A methionine on a strand of the target, a site-specific integrase from Frankiaceae (possibly a single domain of it), lies at the heart of the site where a 66-residue minibinder docks. Every gain, loss and unchanged result here is estimated by computation, as is every structure; none is measured.

Target sequence: MAALSKDDGLRLLDEAKSTRLYALYVLLAMVGLRRGEALALRWSDLDESASTLRVKRQVTRVRGVQGLMVGPTKSQAGTRTLTLPARCVAVLQSHRTAQHAHRQAAGKRWKEHGLIFPSTVGTHMEPRGLNTHLSKLCQRAGLPHLGPHALRHTAATMAYALGVDWKQIQGMLGHTMLSTTMDIYVDMVDTVHGDAASKLDGWFPAENNRDTEDGPTEAEGA

Starting binder: MNASDLRYSYSIYRDDDGLLYITVRVITSDGSSETWTLIVDTRGIDDARLREDIELFLEEVRRRLA

Backbone model:
């Protein structure tokens, strides 16, 4: 799968700023969480002073069942602690303030489960609802149809474009996200094949200022 | 193992809007535990359907623990 281009990713996030789910899209784009993992996050999983987020749970569906299942994320490697970029922490702090106001406005309708990304009444959000919201967001941004997995595949590219230090990006993508990391590298190599070697310079620490005249492969449509 | 072989405790909570939360705490042989929650909107289903949903949920928990 081709990575979302930097410009397309920024357009998507700019369009998302006006929505209730902005912080969710920032997390999907910057740290590469699975959709189910993001929807299971609780405020108790966030340590703001340490800038860390524990990923312990996921929301899934059971085949043949209308309901949702919440349980441990897949495999022992899936339980992990992420160090968040400062931008992610700031966005989550703004999200918490907005959510507090929404909870107060909802009053008795609000069902408190401590979720970072609940429904409008505080309960677990349907994963398919996120797909629908993202589809409409892509439409408004003039982008091709994208699923949440496309955002996950572009996490390193988006984090870099948004100013995250490469060492932090490497830490976020560690071995627990190896298949996603390898897909990103494959997409980056394919992009460079057309003499776009300058894009690779942005992925390496301290040596990323090569001349960009090698013929850009603008992946805006990929 | 099948769903009938699971060693678990459970709790049930239903909110005012008919959303049912069935939480299963499975205790593994090393004394640790894992928690799984099924969330079902019960307003549109009968008891037989709910029973089937619970059985499918327990089978899925068993598969993920294997």
């Amino acid at each position: 799968m081709a990575a979302l281009s930097k410009d397309d990713g920024l357009r998507l996030l700019d369009e998302a700023k006006s929505t209730r789910l902005y912080a969710l899209y920032v997390l999907l784009a910057m740290v590469g969480l699975r959709r189910g993992e993001a929807l299971a996050l609780r405020w108790s999983d966030l340590d703001e002073s340490a800038s860390t987020l524990r990923v312990k749970r996921q929301v899934t569906r059971v085949r043949g069942v209308q309901g949702l299942m919440v349980g441990p994320t897949k495999s022992q490697a899936g339980t992990r602690t992420l160090t968040l970029p400062a931008r992610c922490v700031a966005v989550l702090q703004s999200h918490r303030t907005a959510q507090h106001a929404h909870r107060q406005a909802a009053g008795k309708r609000w069902k408190e489960h401590g979720l970072i990304f609940p429904s409008t009444v505080g309960t677990h959000m349907e994963p398919r609802g996120l797909n629908t919201h993202l589809s409409k967001l892509c439409q408004r941004a003039g982008l091709p149809h994208l699923g949440p997995h496309a955002l996950r595949h572009t996490a390193a590219t988006m984090a870099y474009a948004l100013g995250v230090d490469w060492k932090q990006i490497q830490g976020m993508l560690g071995h627990t996200m190896l298949s996603t990391t390898m897909d990103i590298y494959v997409d980056m190599v394919d992009t460079v094949h057309g003499d776009a070697a300058s894009k690779l310079d942005g992925w390496f620490p301290a040596e990323n200022n090569r001349d960009t005249e090698d013929g850009p492969t603008e992946a805006e449509g990929a | 193992m099948n769903a009938s072989d699971l060693r678990y405790s459970y709790s049930i909570y239903r909110d005012d809007d008919g959303l049912l939360y069935i939480t299963v705490r499975v205790i593994t042989s090393d004394g640790s535990s894992e928690t799984w929650t099924l969330i079902v909107d019960t307003r549109g289903i009968d008891d037989a359907r709910l029973r089937e949903d619970i059985e499918l949920f327990l089978e899925e928990v068993r598969r993920r623990l294997a």

That methionine is M69. The binder's third strand forms backbone hydrogen bonds with target L68 and V70 on either side of it, while the binder's helix covers M69 and the neighbouring target loop. Each candidate is compared with the parent sequence, the best design so far. Changed residues always belong to the binder, and the partners they touch belong to the target.

## Candidate 1

Problem: E34 rests on P72, I39 pairs with L68 and touches H124, E60 lies against V62 and M69, and R64 grazes Q58, T60 and M69. What follows from E34→D, I39→M, E60→N and R64→I?

Solution: The candidate scores far below the parent sequence. No reliable pose emerges, so the idea that shorter helix side chains uncover target M69 remains a guess.

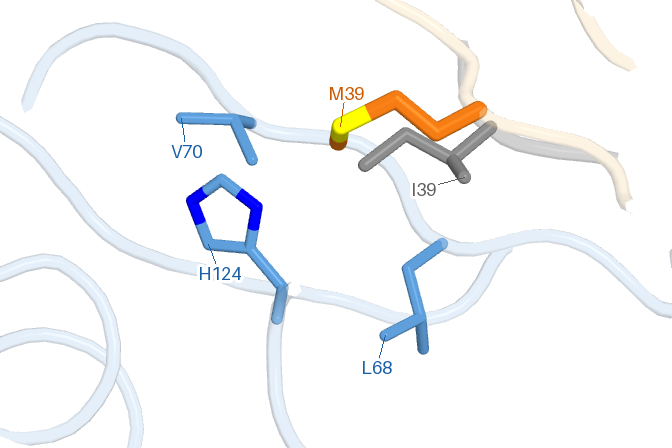
I39→M beside target L68, V70 and H124, with the old side chain gray, the new one orange and target residues blue. These views use one predicted model apiece and draw its polar contacts as dashes; the text counts only contacts that most of the models share.

## Candidate 2

Problem: T35 skims V70, G71 and P72, I39 meets L68 and H124, and E60 covers V62 and M69. How do T35→W, I39→V and E60→V fare?

Solution: Together they are predicted to be severely damaging, and the binder cannot be placed with confidence. Tryptophan may crowd the paired strands, or valine may unsettle the helix.

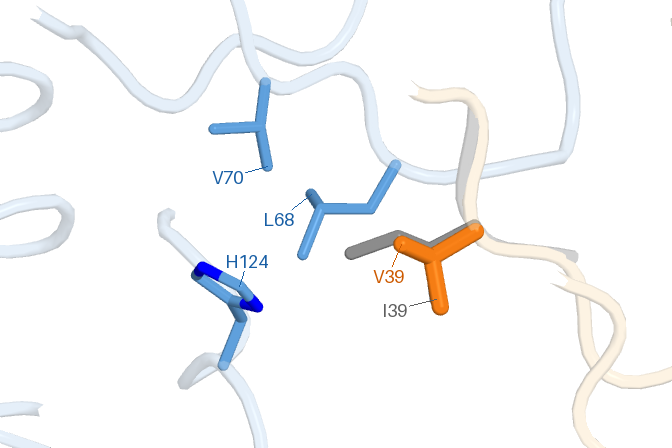
I39→V near target L68, V70 and H124.

## Candidate 3

Problem: Loop residue D17 brushes K111; on the helix, R49 grazes G64 and Q66, and E60 contacts V62 and M69. What do D17→E, R49→F and E60→L do?

Solution: They score far below the parent sequence. In a shifted pose, binder F49 and D53 engage Q66 and binder L38 meets G67, but L60 keeps only V62. Losing its M69 contact may outweigh those gains.

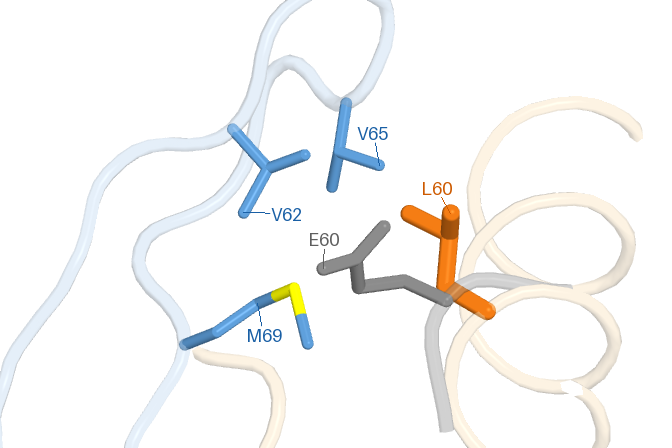
E60→L among target V62, V65 and M69.

## Candidate 4

Problem: L19, on the second strand, touches T123, W36 spans M69, G71 and P72, and loop residue I45 has no steady partner. What comes of L19→R, W36→Y and I45→V?

Solution: The set is predicted to be tolerated, scoring about level with the parent sequence, which stays. R19 keeps T123 and Y36 keeps M69 and P72, suggesting that a smaller ring suffices. The pose shifts, bringing binder R64 near the like charge of target K74.

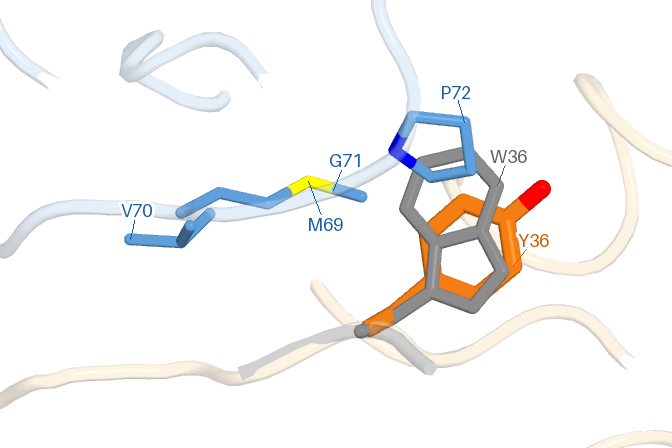
W36→Y over target M69, V70, G71 and P72.

## Candidate 5

Problem: L19 leans on T123, R49 skims G64 and Q66, and helix residue L56 sits against G64 and V65. Do L19→F, R49→Y and L56→I help or hurt?

Solution: They are predicted to be highly damaging, leaving no trustworthy pose. Isoleucine branches close to the backbone and may suit the helix poorly, though either new ring could also be responsible.

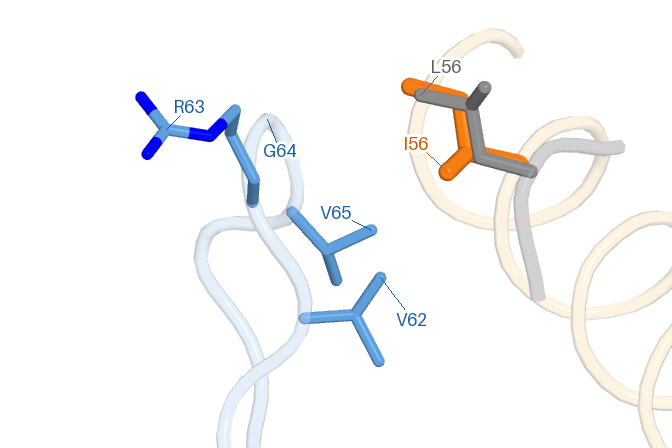
L56→I beside target V62, R63, G64 and V65.

## Candidate 6

Problem: E34 touches P72, while R49 lightly meets G64 and Q66 and L56 rests on G64 and V65. Where do E34→A, R49→Q and L56→M leave the design?

Solution: It falls far below the parent sequence, with its docking uncertain. Both replacements of L56 accompany large losses, but so does every replacement of R49, so the blame cannot be assigned.

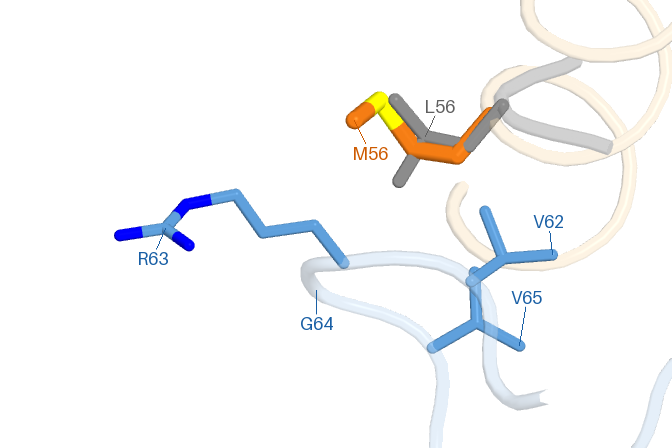
L56→M laid onto the parent's pose, near target V62, R63, G64 and V65.

## Candidate 7

Problem: L19 contacts T123, E34 contacts P72, W36 covers M69, G71 and P72, and helix residue D53 touches V65. What is the effect of L19→R, E34→Q, W36→Y and D53→S?

Solution: The combination is predicted to be advantageous and becomes the parent sequence. R19 and Q34 keep the old partners, Y36 holds M69 and P72, and S53 touches V65 and Q66, hydrogen bonding to the Q66 backbone. As the pose shifts, binder V40 and I45 reach Q66, while binder L56 leaves V65. Since R19 and Y36 bring no gain in candidate 4, the benefit probably involves Q34 or S53; a small, neutral serine may let the target loop settle closer.

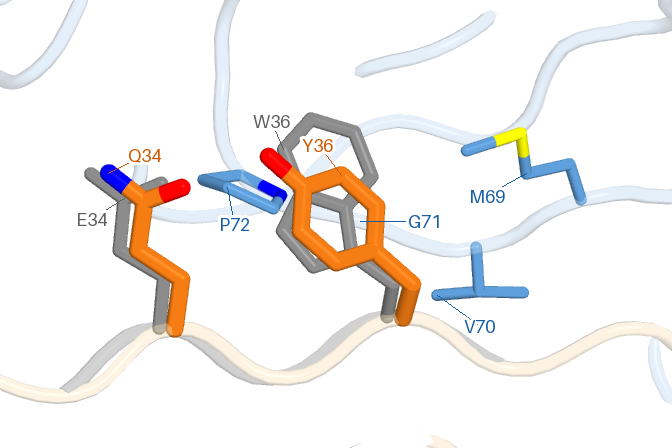
W36→Y and E34→Q along target M69, V70, G71 and P72.

## Candidate 8

Problem: I45 now touches Q66, whereas helix residues E52 and I54 and terminal A66 have no lasting partners. How do I45→V, E52→R, I54→Y and A66→N compare?

Solution: They score above the parent sequence, and all four carry forward. V45 keeps Q66, the other three stay off the interface, and binder R64 gains a hydrogen bond to target T60. The benefit may be indirect, through the seating of the helix.

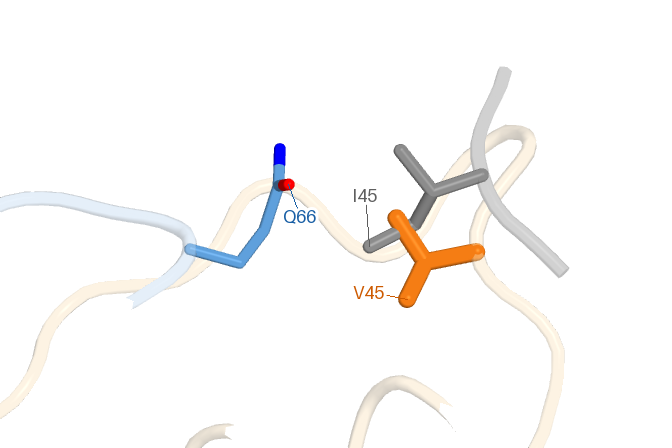
I45→V next to target Q66.

## Candidate 9

Problem: Y36 covers M69 and P72, T37 pairs with V70, V61 grazes M69, and R64 bonds to T60 while lying on M69. What happens with Y36→E, T37→L, V61→I and R64→D?

Solution: The changes are predicted to be strongly damaging, and no dependable pose remains. Two carboxylates probably make poor neighbours for the nonpolar side chain of target M69.

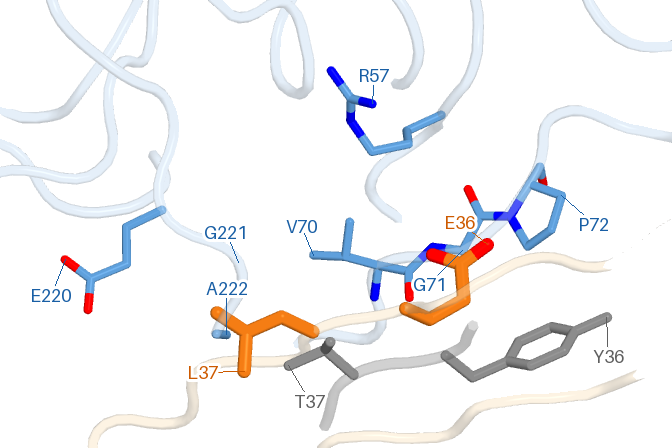
Y36→E and T37→L laid onto the parent's pose, near target V70, G71 and P72.

## Candidate 10

Problem: Y21 hydrogen bonds to H113, and S53 to the Q66 backbone; T23 brushes A222, and L38 skims V65, Q66 and L68. What do Y21→T, T23→Y, L38→V and S53→N bring?

Solution: This candidate scores far below the parent sequence and has no convincing placement. Threonine is probably too short to reach target H113, and asparagine may fit the target loop less well than serine.

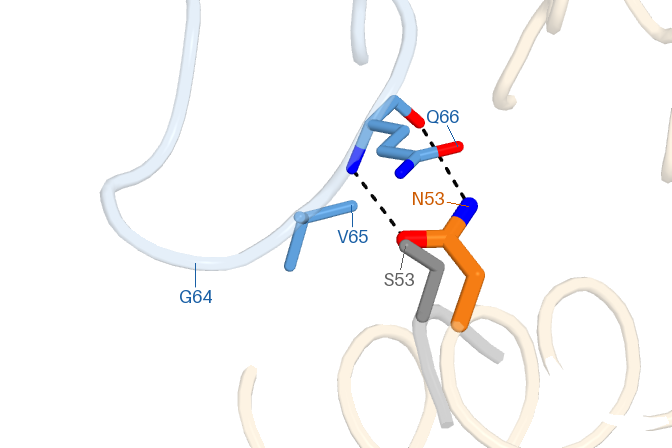
S53→N facing target G64, V65 and Q66.

## Candidate 11

Problem: L38 lightly touches V65, Q66 and L68, I39 meets L68 and H124, and E60 lies on V62 and M69. How does the design respond to L38→P, I39→Q and E60→F?

Solution: The trio is predicted to be very damaging, with the docking unresolved. Proline lacks a backbone amide hydrogen and may distort the pairing strand, although its effect is not isolated.

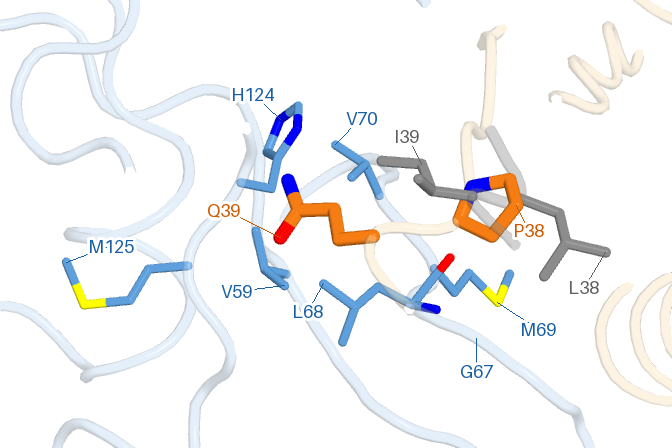
I39→Q and L38→P laid onto the parent's pose, near target L68, M69, V70 and H124.

## Candidate 12

Problem: D16 forms a salt bridge with K111, T37 and I39 pair with V70 and L68, and R64 holds T60 and M69. What results from D16→Q, T37→F, I39→D and R64→Q?

Solution: The result scores below the parent sequence. Strand pairing survives in a shifted pose, with F37 against V70 and H124 and D39 hydrogen bonding to H124, while binder D15 takes over the salt bridge. However, Q64 trades T60 and M69 for K74, and binder Y21 loses its bond to H113. These losses plausibly outweigh the gains.

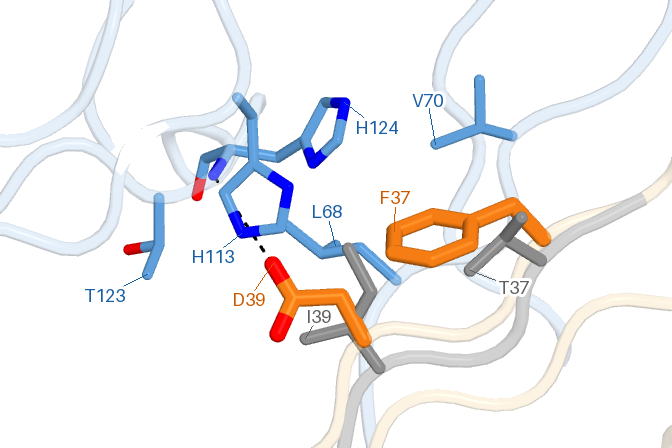
I39→D and T37→F near target L68, V70 and H124, with the old binder laid onto the new pose.

## Candidate 13

Problem: D17 now forms a salt bridge with K111, R19 rests on T123, and L38 grazes V65, Q66 and L68. How do D17→N, R19→P and L38→F turn out?

Solution: They are predicted to be heavily damaging. The pose moves and F38 settles on V65 and Q66, but N17 loses K111, P19 hardly reaches T123, and binder R64 nears the positive K74. The lost charge pair and a proline in the second strand are both plausible causes.

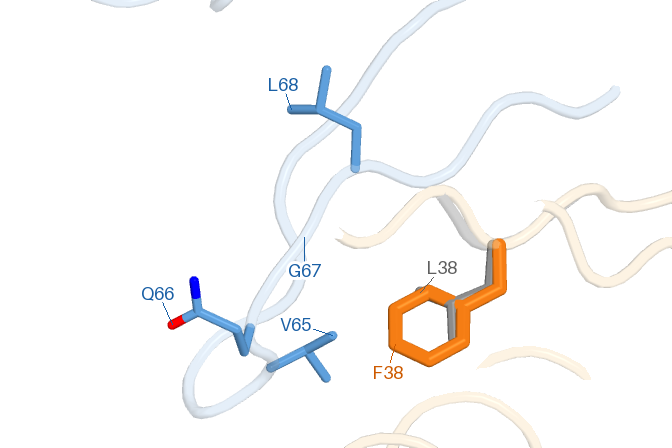
L38→F beside target V65, Q66, G67 and L68.

## Candidate 14

Problem: Y36 and helix residue F57 both press on M69, while T23 brushes A222 and L38 skims V65, Q66 and L68. What about T23→S, Y36→M, L38→Q and F57→P?

Solution: The design scores far below the parent sequence, without a credible pose. Removing both rings from target M69 is probably costly, and proline may also break the helix.

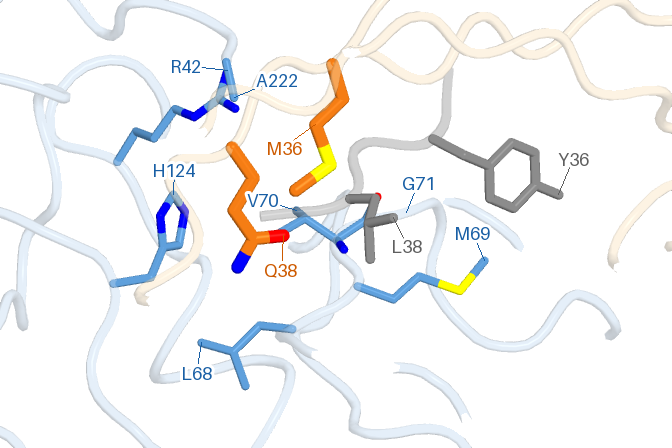
Y36→M and L38→Q laid onto the parent's pose, near target L68, M69, V70 and G71.

## Candidate 15

Problem: T23 grazes A222, T37 pairs with V70, and F57 contacts M69. What is expected of T23→L, T37→M and F57→N?

Solution: These changes are predicted to be severely damaging, and the binder's position is uncertain. Polar asparagine is probably a poor substitute for the ring against target M69, though F57 is never changed alone.

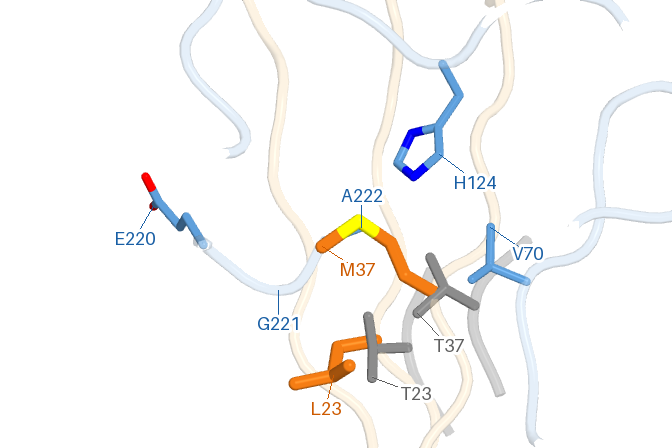
T37→M and T23→L laid onto the parent's pose, near target V70, H124 and A222.

## Candidate 16

Problem: Y36, E60 and R64 surround M69, also touching P72, V62 and T60, respectively. Where do Y36→F, E60→K and R64→L place the candidate?

Solution: It lands far below the parent sequence. F36 and K60 retain the old contacts in a shifted pose, and binder L56 regains V65, but L64 loses the T60 hydrogen bond and scarcely reaches M69. That loss, the charge reversal at binder position 60 or the missing tyrosine hydroxyl could each contribute.

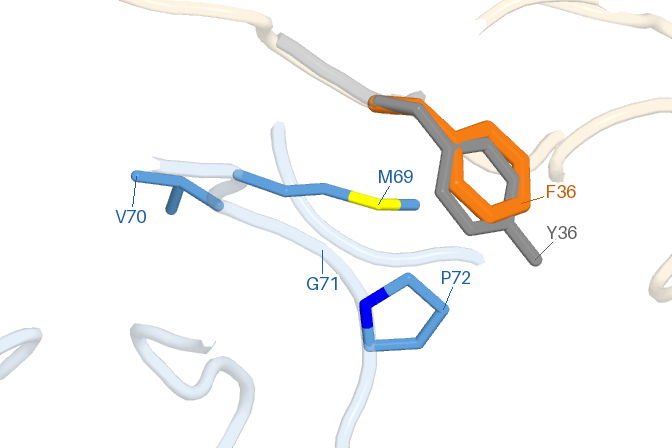
Y36→F over target M69, V70, G71 and P72.

## Candidate 17

Problem: Y10, on the first strand, and loop residues G44 and D46 make no sustained contact with the target. What follows from Y10→E, G44→K and D46→S?

Solution: The set is predicted to be advantageous and is kept. None of the new residues gains a steady partner, and binder V40 loses Q66, so the contacts do not explain the improvement.

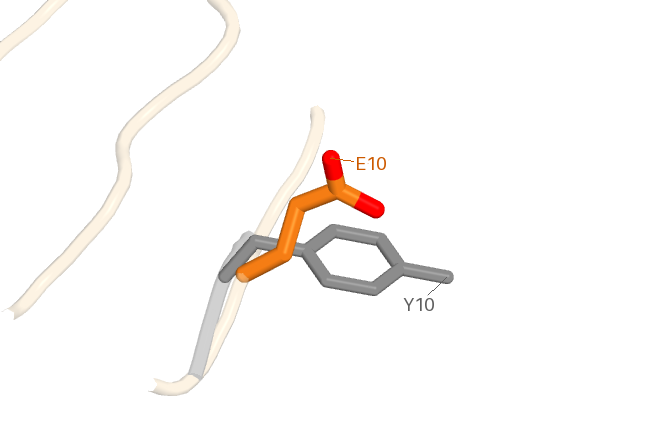
Y10→E, with no target residue close enough to be drawn.

## What the predictions favor

Candidate 17 is the best design overall, combining its own changes with those of candidates 7 and 8. It scores far above the starting binder, and its interface is predicted with confidence.

Final binder: MNASDLRYSESIYRDDDGRLYITVRVITSDGSSQTYTLIVDTRKVSDARLRRSYELFLEEVRRRLN

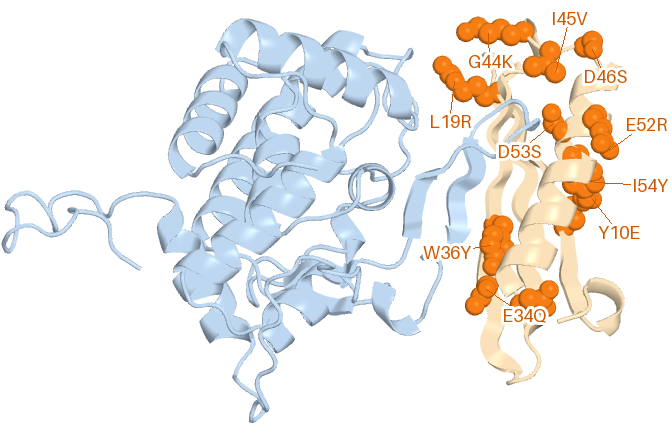
The whole final complex, with the target pale blue, the binder pale orange and side chains that differ from the start as orange spheres.

Because the changes come in groups, preferences at single positions are inferences. The predictions favor an intact binder strand, with T37 and I39 pairing through their backbones with target V70 and L68. Around target M69, they favor aromatic rings at binder Y36 and F57, and the long side chains of binder E60 and R64, the latter also hydrogen bonding to target T60.

At the target loop from G64 to Q66, they favor a small, polar S53 on the binder, supported by nonpolar V45 and L56. Toward the edges, binder D17 supplies a negative charge for target K111, binder Y21 a hydrogen-bonding ring for target H113, and binder R19 and Q34 enough reach to meet target T123 and P72.

The predictions argue against prolines in the binder's strands or helix, against stripping the rings from around target M69, and against replacing binder L38, I39, E60 or R64, since every candidate that does so scores below its parent sequence, even when it gains contacts elsewhere.